**Replacements on a helical minibinder for an addiction module antidote protein**

The surface covered by the binder is a helical face of the addiction module antidote protein from Flammeovirga, in which exposed aromatic rings sit among acidic side chains. Antidote proteins of this kind counteract a partner toxin. The binder is a minibinder of three helices. All structures described here are models, and every change in binding is an estimate drawn from how a structure predictor rates the interface, not a laboratory result.

Target sequence: MEHTEIRAYETSNYFEDVMEAYEYFQFVKNTNNPDDIIIALNNVIKYIGVAKISIETGLNRNSLYKTLSGKTKPKFHTIMNIISATEKFILELNESKKDSLKKKKSLV

Starting binder sequence: MKELLKEVKKQGKSFKDRADKDLAYILMALLSKWEKAKNDPDFEEFDKKFKKKVRKMAKDGSDNPKLASLIQKALQ

Here is the predicted structure of the unmutated complex.
């Protein structure tokens, strides 16, 4: 789909770590704009991994892509479940990163 | 960068173009991270990576004068 992806950049490519993605999503959530939230959620999930979110929500990949496309009318409950799974996974990934960084810092 | 973060939040909510909105949200997150990182022992390395990323953002977002101005302020 050339039009949807025609920019010279992907939003998810700006994220250096999972906490950057988390903060980006928090700023979007604070706008209370549902369309922006759905788009931002898609960008974050592309960065952290669709497979885990699919498992946690029970939605297959096609259903996730359709729900987060901005072209459907997903139930609020569905969006909240995807958000909850996404933020949980970010925290899990961040804890793994802290353990790795702790080992590297101790070698200094 | 606290004042710049406030300005990006204010102006970013008025942008209509999706790409401009996304860059504004990313800039907010980067500025917030910068403020938290300034007291870290790794700050000098972080600041180099931060400025490199903001320069890339300046290239990607040059079509919107308001957004371009906000991005340039982050390089100062």
């Amino acid at each position: 789909m050339e039009h949807t992806e025609i920019r010279a950049y992907e939003t998810s490519n700006y994220f250096e770590d999972v906490m950057e993605a988390y903060e980006y999503f928090q700023f979007v959530k604070n706008t209370n704009n549902p369309d922006d939230i759905i788009i931002a959620l898609n960008n974050v999930i592309k960065y952290i991994g669709v497979a885990k979110i699919s498992i946690e929500t029970g939605l297959n990949r096609n259903s996730l892509y359709k729900t987060l496309s901005g072209k459907t009318k997903p139930k609020f409950h569905t969006i909240m479940n995807i958000i909850s799974a996404t933020e949980k996974f970010i925290l899990e990934l961040n804890e793994s990163k802290k353990d790795s960084l702790k080992k590297k810092k101790s070698l200094v | 960068m606290k004042e710049l973060l406030k300005e990006v939040k204010k102006q970013g909510k008025s942008f209509k173009d999706r790409a401009d909105k996304d860059l504004a949200y990313i800039l907010m997150a980067l500025l917030s991270k910068w403020e938290k990182a300034k007291n870290d022992p790794d700050f000098e390395e972080f600041d180099k990576k931060f400025k490199k990323k903001v320069r890339k953002m300046a290239k990607d977002g040059s079509d919107n004068p308001k957004l371009a101005s906000l991005i340039q302020k982050a390089l100062q």

On the target, Tyr14, Tyr24, Phe27 and Val28 supply much of the nonpolar surface, with Tyr9 in a neighbouring loop. Glu16, Asp17, Glu20, Glu23 and Asp36 supply negative charge. Helix 2 of the binder lies across most of this site. Helix 1 reaches Phe27 through Leu5 and Lys9, and helix 3 meets the region around Tyr14 through Lys53, Met57 and Asp60. The starting design is the first reference. Each candidate is built on the current reference and compared with it.

1. The first candidate carries A19I/K33R, both on helix 2 of the binder. The pair is predicted to strengthen binding, and it becomes the reference. Ala19 has no steady contact with the target, whereas Ile19 rests against target Tyr9. Arg33 keeps the salt bridges that Lys33 makes with Asp17 and Glu20, and also reaches the side chain of Glu23. A larger nonpolar side chain beside Tyr9 and a retained positive charge among acids both plausibly suit the site, but the two effects are not separated.

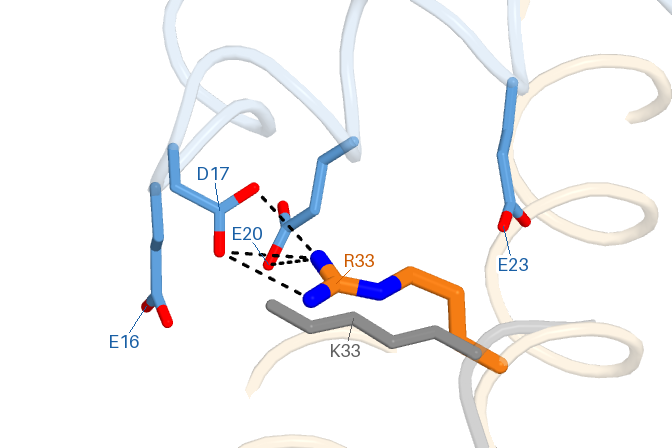
K33R on the binder, with the old side chain gray, the new one orange, and target residues Glu16, Asp17, Glu20 and Glu23 blue. The close-ups each come from a single predicted structure, whose polar contacts are dashed; the text counts only contacts that most of the models share.

2. The second candidate carries K53Y, on helix 3 of the binder. It is predicted to be deleterious, so the reference stands. Lys53 hydrogen-bonds to the backbone of target Tyr14 and forms salt bridges with Glu16 and Glu20. Tyr53 still lies against Tyr14 and Glu16 but makes none of those polar contacts. The likely reason is the loss of a positive charge facing two acids, which an aromatic ring does not replace.

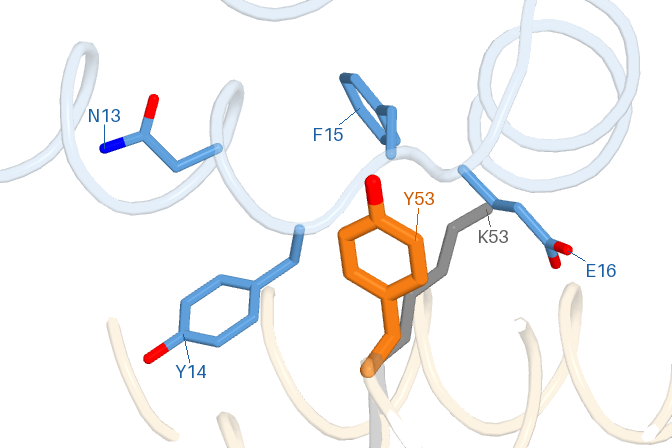
K53Y on the binder, with the old binder laid onto the new pose, near target residues Asn13, Tyr14, Phe15 and Glu16.

3. The next candidate carries D22V, at the centre of helix 2. This single replacement is predicted to weaken binding greatly and is not kept. Asp22 hydrogen-bonds to Thr11, Tyr24 and Asn43 of the target. Val22 still touches Thr11, but all three hydrogen bonds are gone. A nonpolar side chain cannot satisfy these polar partners, which probably accounts for much of the loss.

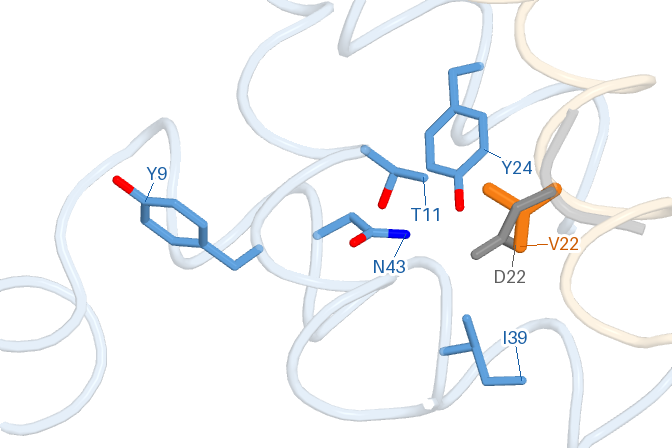
D22V on the binder, near target residues Tyr9, Thr11, Tyr24, Ile39 and Asn43.

4. Here I19F/D60L changes one residue on helix 2 and one on helix 3. The pair is predicted to be damaging, and the reference is unchanged. Ile19 sits against target Tyr9, while Phe19 turns up against Arg7 instead. Asp60 touches Tyr9 and hydrogen-bonds to Tyr14; Leu60 keeps only nonpolar contact with Tyr14. Binder Leu23 also loses its contacts with both tyrosines. Losing the polar partner of Tyr14 may contribute, though the share of each replacement is unknown.

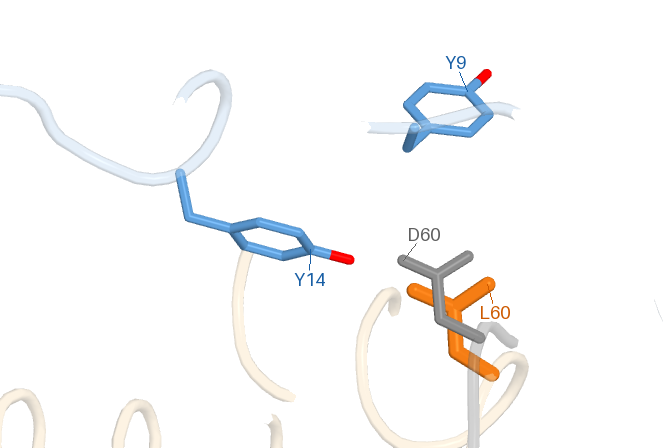
D60L on the binder, near target residues Tyr9 and Tyr14.

5. This candidate combines Y25V/R33K on helix 2 with D60W on helix 3. Together they are predicted to weaken binding, and the reference remains as it was. Tyr25 lies among Tyr24, Phe27, Val28 and Thr31 and hydrogen-bonds to Asp36; Val25 loses Phe27, Thr31 and that hydrogen bond. Lys33 pairs only with Glu23, and Trp60 touches Tyr14 without the hydrogen bond made by Asp60. The binder also settles differently, and helix 1 leaves Phe27. The smaller, non-aromatic residue 25 is one plausible cause among three.

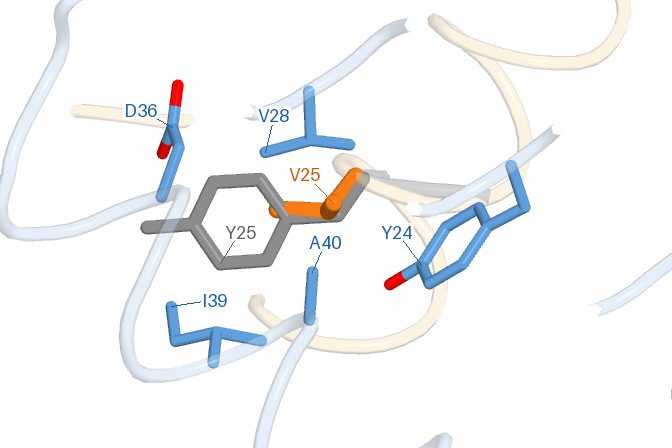
Y25V on the binder, with the old binder laid onto the new pose, near target residues Tyr24, Val28, Asp36, Ile39 and Ala40.

6. The sixth candidate carries K9M on helix 1 and D22I/R33H on helix 2. The set is predicted to be highly deleterious and is dropped. In the reference, Lys9 lies against Phe27, Asp22 hydrogen-bonds to Thr11, Tyr24 and Asn43, and Arg33 pairs with Asp17 and Glu20. The model gives no dependable placement for the new binder, so its contacts cannot be read. Exchanging the charged Asp22 for a nonpolar residue may be part of the problem, but the three replacements cannot be told apart.

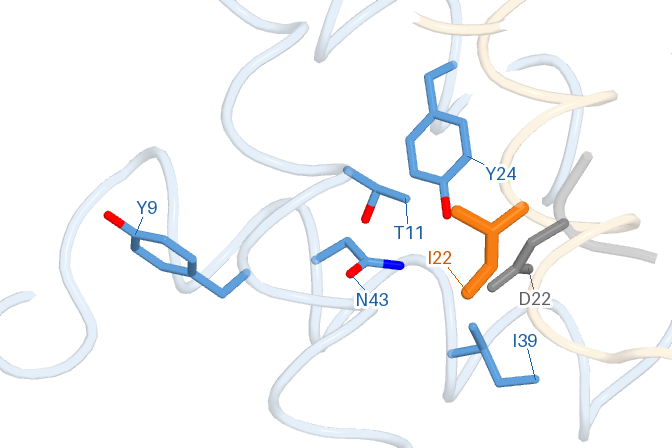
D22I on the binder, near target residues Tyr9, Thr11, Tyr24, Ile39 and Asn43.

7. A29F is tested alone, on helix 2 of the binder. It is predicted to be damaging, and the reference is retained. Ala29 fits against Glu23, Tyr24 and Phe27. Phe29 touches the same residues and Glu20 as well, yet the binder shifts on the target: Leu5 and Lys9 leave Phe27, and Asp22 loses its hydrogen bond to Thr11. The bulk of the new ring probably forces this adjustment, so that added contact at one position costs contacts at others.

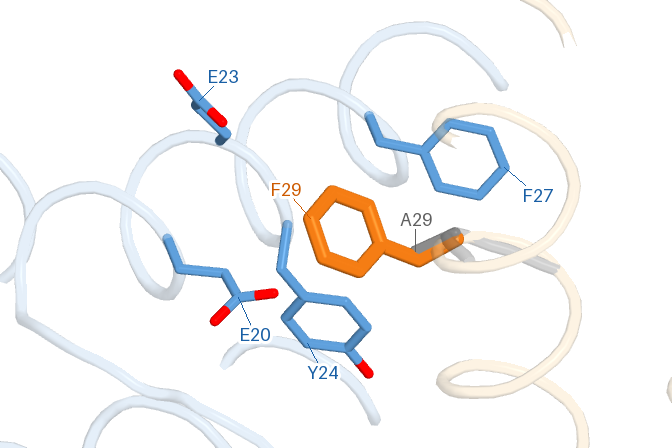
A29F on the binder, with the old binder laid onto the new pose, near target residues Glu20, Glu23, Tyr24 and Phe27.

8. Y25F removes a single hydroxyl group from helix 2. The replacement is predicted to be advantageous, and this candidate becomes the new reference. Phe25 keeps the contacts of Tyr25 with Tyr24, Phe27, Val28 and Thr31 but gives up the hydrogen bond to Asp36. The aromatic ring thus appears to matter more than the hydroxyl, perhaps because a polar group is poorly repaid in such nonpolar surroundings.

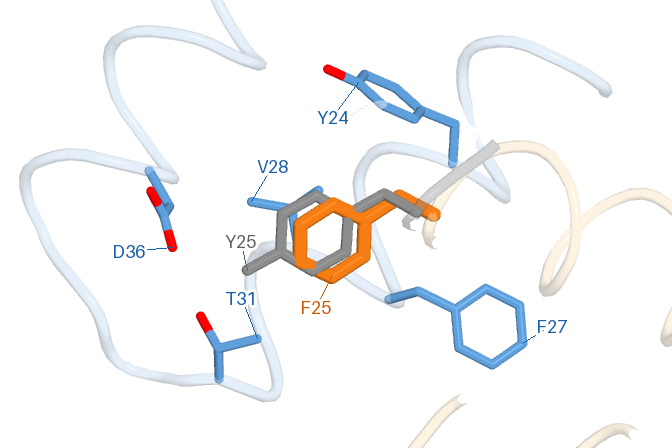
Y25F on the binder, near target residues Tyr24, Phe27, Val28, Thr31 and Asp36.

9. This candidate joins L23F/I26V on helix 2 to K53E on helix 3. The combination is predicted to weaken binding greatly, and the reference does not change. Phe23 keeps the contacts of Leu23 with Tyr9 and Tyr14. Val26 retains Tyr24 but loses Thr11 and Tyr14. Glu53 replaces the salt bridges of Lys53 with a negative charge close to Glu16 and Glu20. That repulsion is a likely contributor, although the smaller residue 26 may add to the loss.

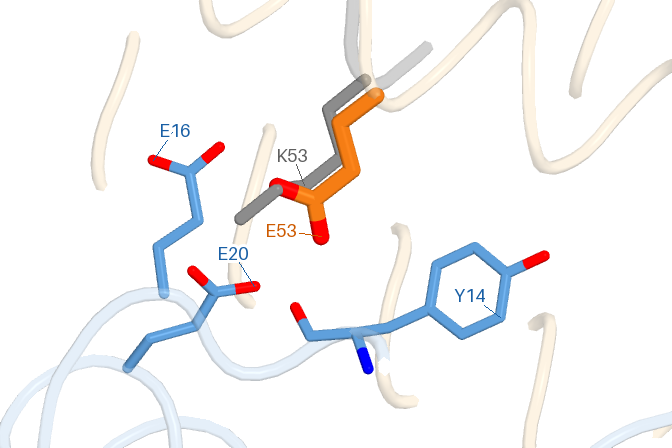
K53E on the binder, near target residues Tyr14, Glu16 and Glu20.

10. Three positions on helix 2 change together in I19W/K21Q/A29L. The candidate is predicted to be severely damaging and is not carried forward. In the reference, Ile19 touches Tyr9, Lys21 forms a salt bridge with Asp36, and Ala29 lies against Glu23, Tyr24 and Phe27. No reliable pose emerges for the triple replacement, so the new contacts are unknown. Extra bulk at positions 19 and 29 may be hard to accommodate, but no single residue can be blamed.

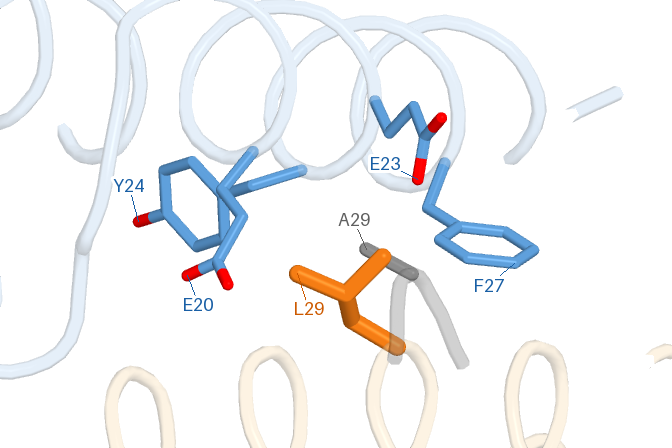
A29L on the binder, near target residues Glu20, Glu23, Tyr24 and Phe27.

11. The next set is M28Q/L30K on helix 2 with K59G on helix 3. It is predicted to be beneficial, and it becomes the reference. Gln28 keeps the contact of Met28 with Phe27. Leu30 has no steady target contact, whereas Lys30 forms a salt bridge with Glu20, hydrogen-bonds to the backbone of Tyr14 and lies against both residues. Residue 59 touches nothing on the target before or after. The new positive charge beside Glu20 is the most visible gain, but the share of each replacement is not isolated.

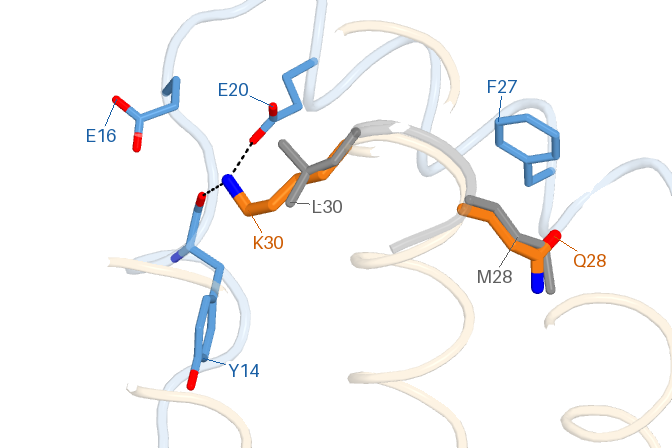
L30K and M28Q on the binder, near target residues Tyr14, Glu16, Glu20 and Phe27.

12. R18Q, near the start of helix 2, is examined alone. It is predicted to be neutral, and the reference is kept. Arg18 forms a salt bridge with target Asp36 and touches Ile39. Gln18 preserves the contact with Ile39 but, having no charge, loses the salt bridge. That salt bridge therefore seems to contribute little to the predicted binding.

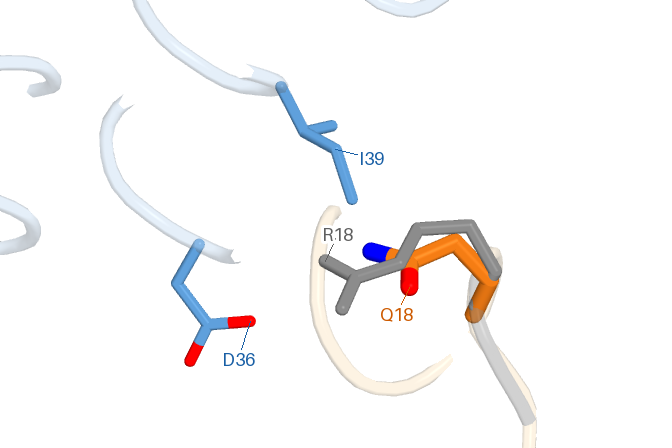
R18Q on the binder, near target residues Asp36 and Ile39.

13. L23I on helix 2 is paired with M57L on helix 3. The candidate is predicted to weaken binding, leaving the reference in place. Leu23 touches Tyr9 and Tyr14, while Ile23 holds no steady contact with the target. Leu57 still meets Tyr14 but loses the backbone hydrogen bond that residue 57 makes there. Helix 1 also leaves Phe27. The different branching of isoleucine may suit the tyrosines less well, though M57L could share the effect.

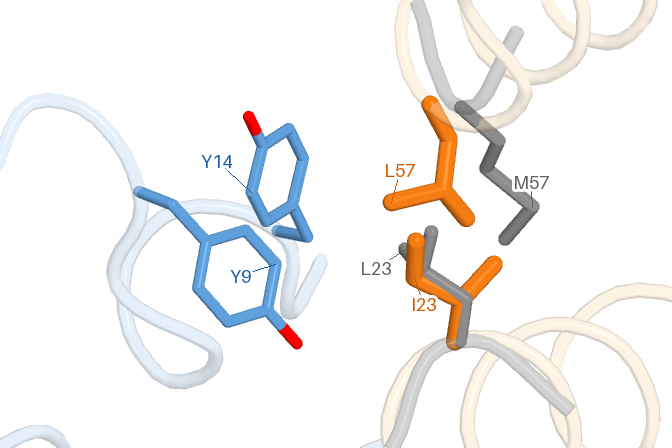
L23I and M57L on the binder, near target residues Tyr9 and Tyr14.

14. I19Y/F25V alters two helix 2 residues that face different parts of the target. The pair is predicted to be deleterious, and the reference stays. Tyr19 leaves Tyr9 for Arg7 and Thr11. Val25 keeps Tyr24, Phe27 and Val28 but loses Thr31. Asp22 regains a hydrogen bond to Asn43, yet Leu5 no longer touches Phe27, and Lys53 loses its salt bridge with Glu16. Valine offers less surface than the aromatic ring it replaces, a plausible but unisolated cause.

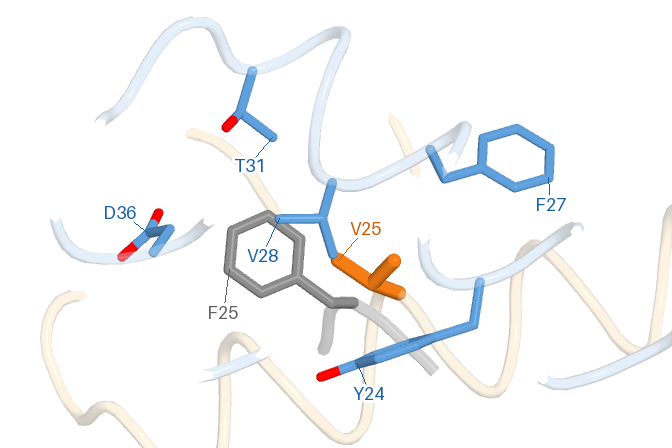
F25V on the binder, near target residues Tyr24, Phe27, Val28, Thr31 and Asp36.

15. D60E lengthens an acidic side chain on helix 3 without altering its charge. Even so, it is predicted to be damaging, and the reference is unaffected. Glu60 keeps the hydrogen bond of Asp60 to Tyr14 but loses contact with Tyr9. Elsewhere, Lys53 loses its salt bridge with Glu16, and the backbone of Lys56 its hydrogen bond to Tyr14. The shorter acid probably fits better here, since charge alone does not preserve the predicted binding.

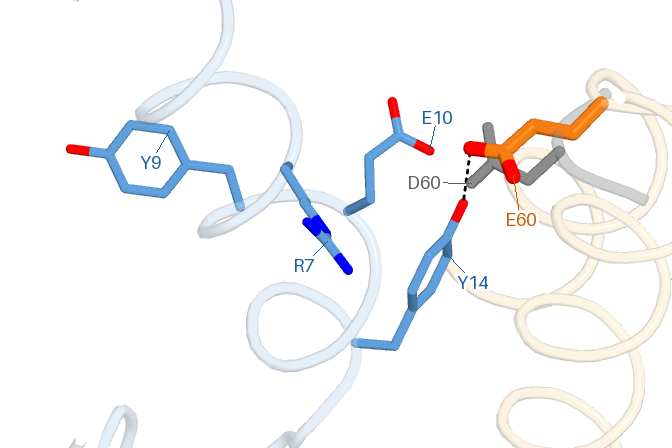
D60E on the binder, near target residues Arg7, Tyr9, Glu10 and Tyr14.

16. K56E/M57L/D60E places three replacements on helix 3. As a group they are predicted to weaken binding, and the reference holds. Lys56 and Met57 both lie against Tyr14 and hydrogen-bond to it through their backbones. Glu56 has no steady target contact, Leu57 only grazes Tyr14, and Glu60 has little more than marginal contact with Tyr9 and Tyr14. Leu5 and Lys9 also lose Phe27. The longer acid at position 60 may contribute, as the single replacement suggests, but the rest cannot be apportioned.

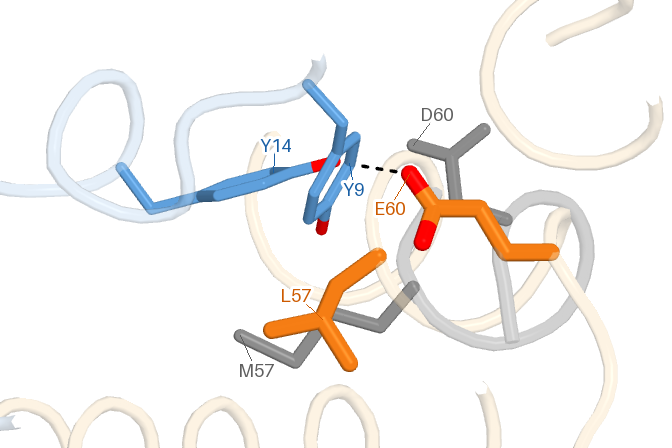
D60E and M57L on the binder, with the old binder laid onto the new pose, near target residues Tyr9 and Tyr14.

17. R18S/R33Q removes two positive charges from helix 2. The pair is predicted to be tolerated, with no clear change, so the reference is retained. Ser18 has no steady target contact, in place of the salt bridge with Asp36 and the contact with Ile39. Gln33 loses the salt bridges with Asp17 and Glu20 but still touches Glu20 and hydrogen-bonds to Glu23. Asp22 gains hydrogen bonds to Tyr9 and Tyr24, which may offset part of the lost charge pairing.

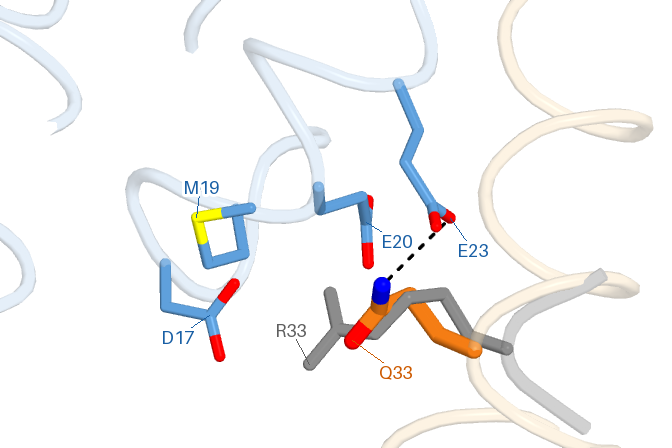
R33Q on the binder, near target residues Asp17, Met19, Glu20 and Glu23.

18. This candidate carries K56E/D60E on helix 3 and S62V in the loop that follows. The set is predicted to be deleterious and is not adopted. Glu56 and Glu60 are both left with only slight contact with Tyr14, and the hydrogen bonds made there by residues 56 and 60 are lost. Residue 62 has no steady target contact in either form. Ile19 and Leu23 gain Thr11, but helix 1 leaves Phe27. Weaker engagement of Tyr14 is a reasonable partial explanation.

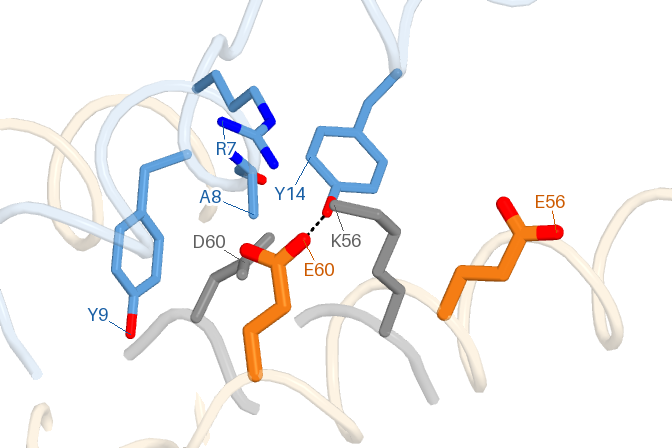
D60E and K56E on the binder, near target residues Arg7, Ala8, Tyr9 and Tyr14.

19. L23I/K36N affects two positions on helix 2. The pair is predicted to be damaging, and the reference is not replaced. Ile23 keeps Tyr9 but loses Tyr14. Lys36 forms a salt bridge with Glu23, whereas Asn36 makes no steady contact. Lys53 also loses its salt bridge with Glu16. The missing positive charge at position 36 may matter, but the change at position 23 cannot be excluded.

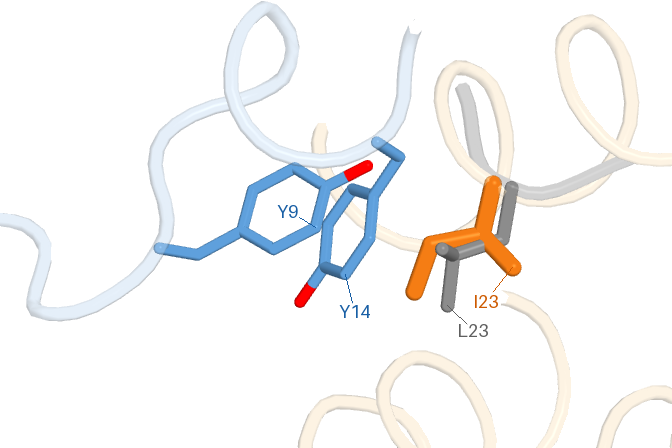
L23I on the binder, near target residues Tyr9 and Tyr14.

The overall best design is therefore candidate 11, which combines A19I/K33R, Y25F and M28Q/L30K/K59G. It is predicted to bind far more strongly than the starting design.

Final binder sequence: MKELLKEVKKQGKSFKDRIDKDLAFILQAKLSRWEKAKNDPDFEEFDKKFKKKVRKMAGDGSDNPKLASLIQKALQ

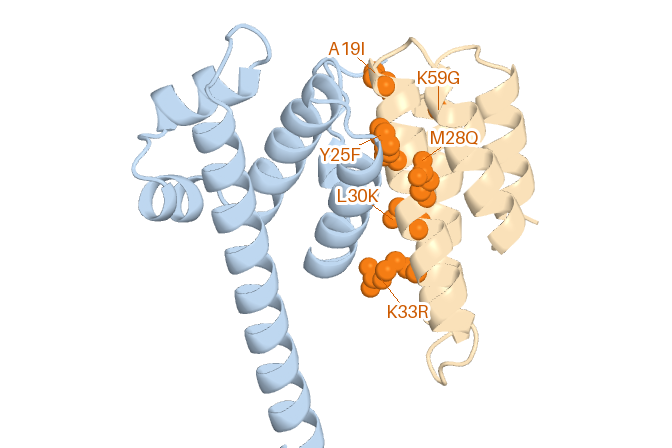
The whole final complex, with the target pale blue, the binder pale orange, and the side chains that differ from the start shown as orange spheres.

Taken together, the predictions favor a binder that matches both the aromatic and the acidic character of this surface. Position 25 carries the nonpolar centre and favors phenylalanine; tyrosine is less favorable, and valine appears only in weaker combinations. Position 29 favors the small alanine, since phenylalanine alone is damaging. Leucine at position 23 and isoleucine at position 19 suit the tyrosine-rich edge, although their alternatives were tried only alongside other changes.

Polar positions need more specific side chains. Aspartate at position 22 is strongly favored over valine, and aspartate at position 60 over the longer glutamate. Lysine at position 53 suits the nearby Glu16 and Glu20; tyrosine weakens predicted binding, and glutamate appears in a much weaker combination. Lysine at position 30 offers a similar match to Glu20, with its individual benefit still unproven. Not every charge is essential, however: position 18 tolerates glutamine, and serine there together with glutamine at position 33 is also tolerated.

The predictions therefore advise against nonpolar residues in place of Asp22, against extra bulk at position 29, and against losing the positive charge at position 53. They also suggest caution on helix 3 around Tyr14, where every candidate that changes residue 56, 57 or 60 is predicted to bind less well.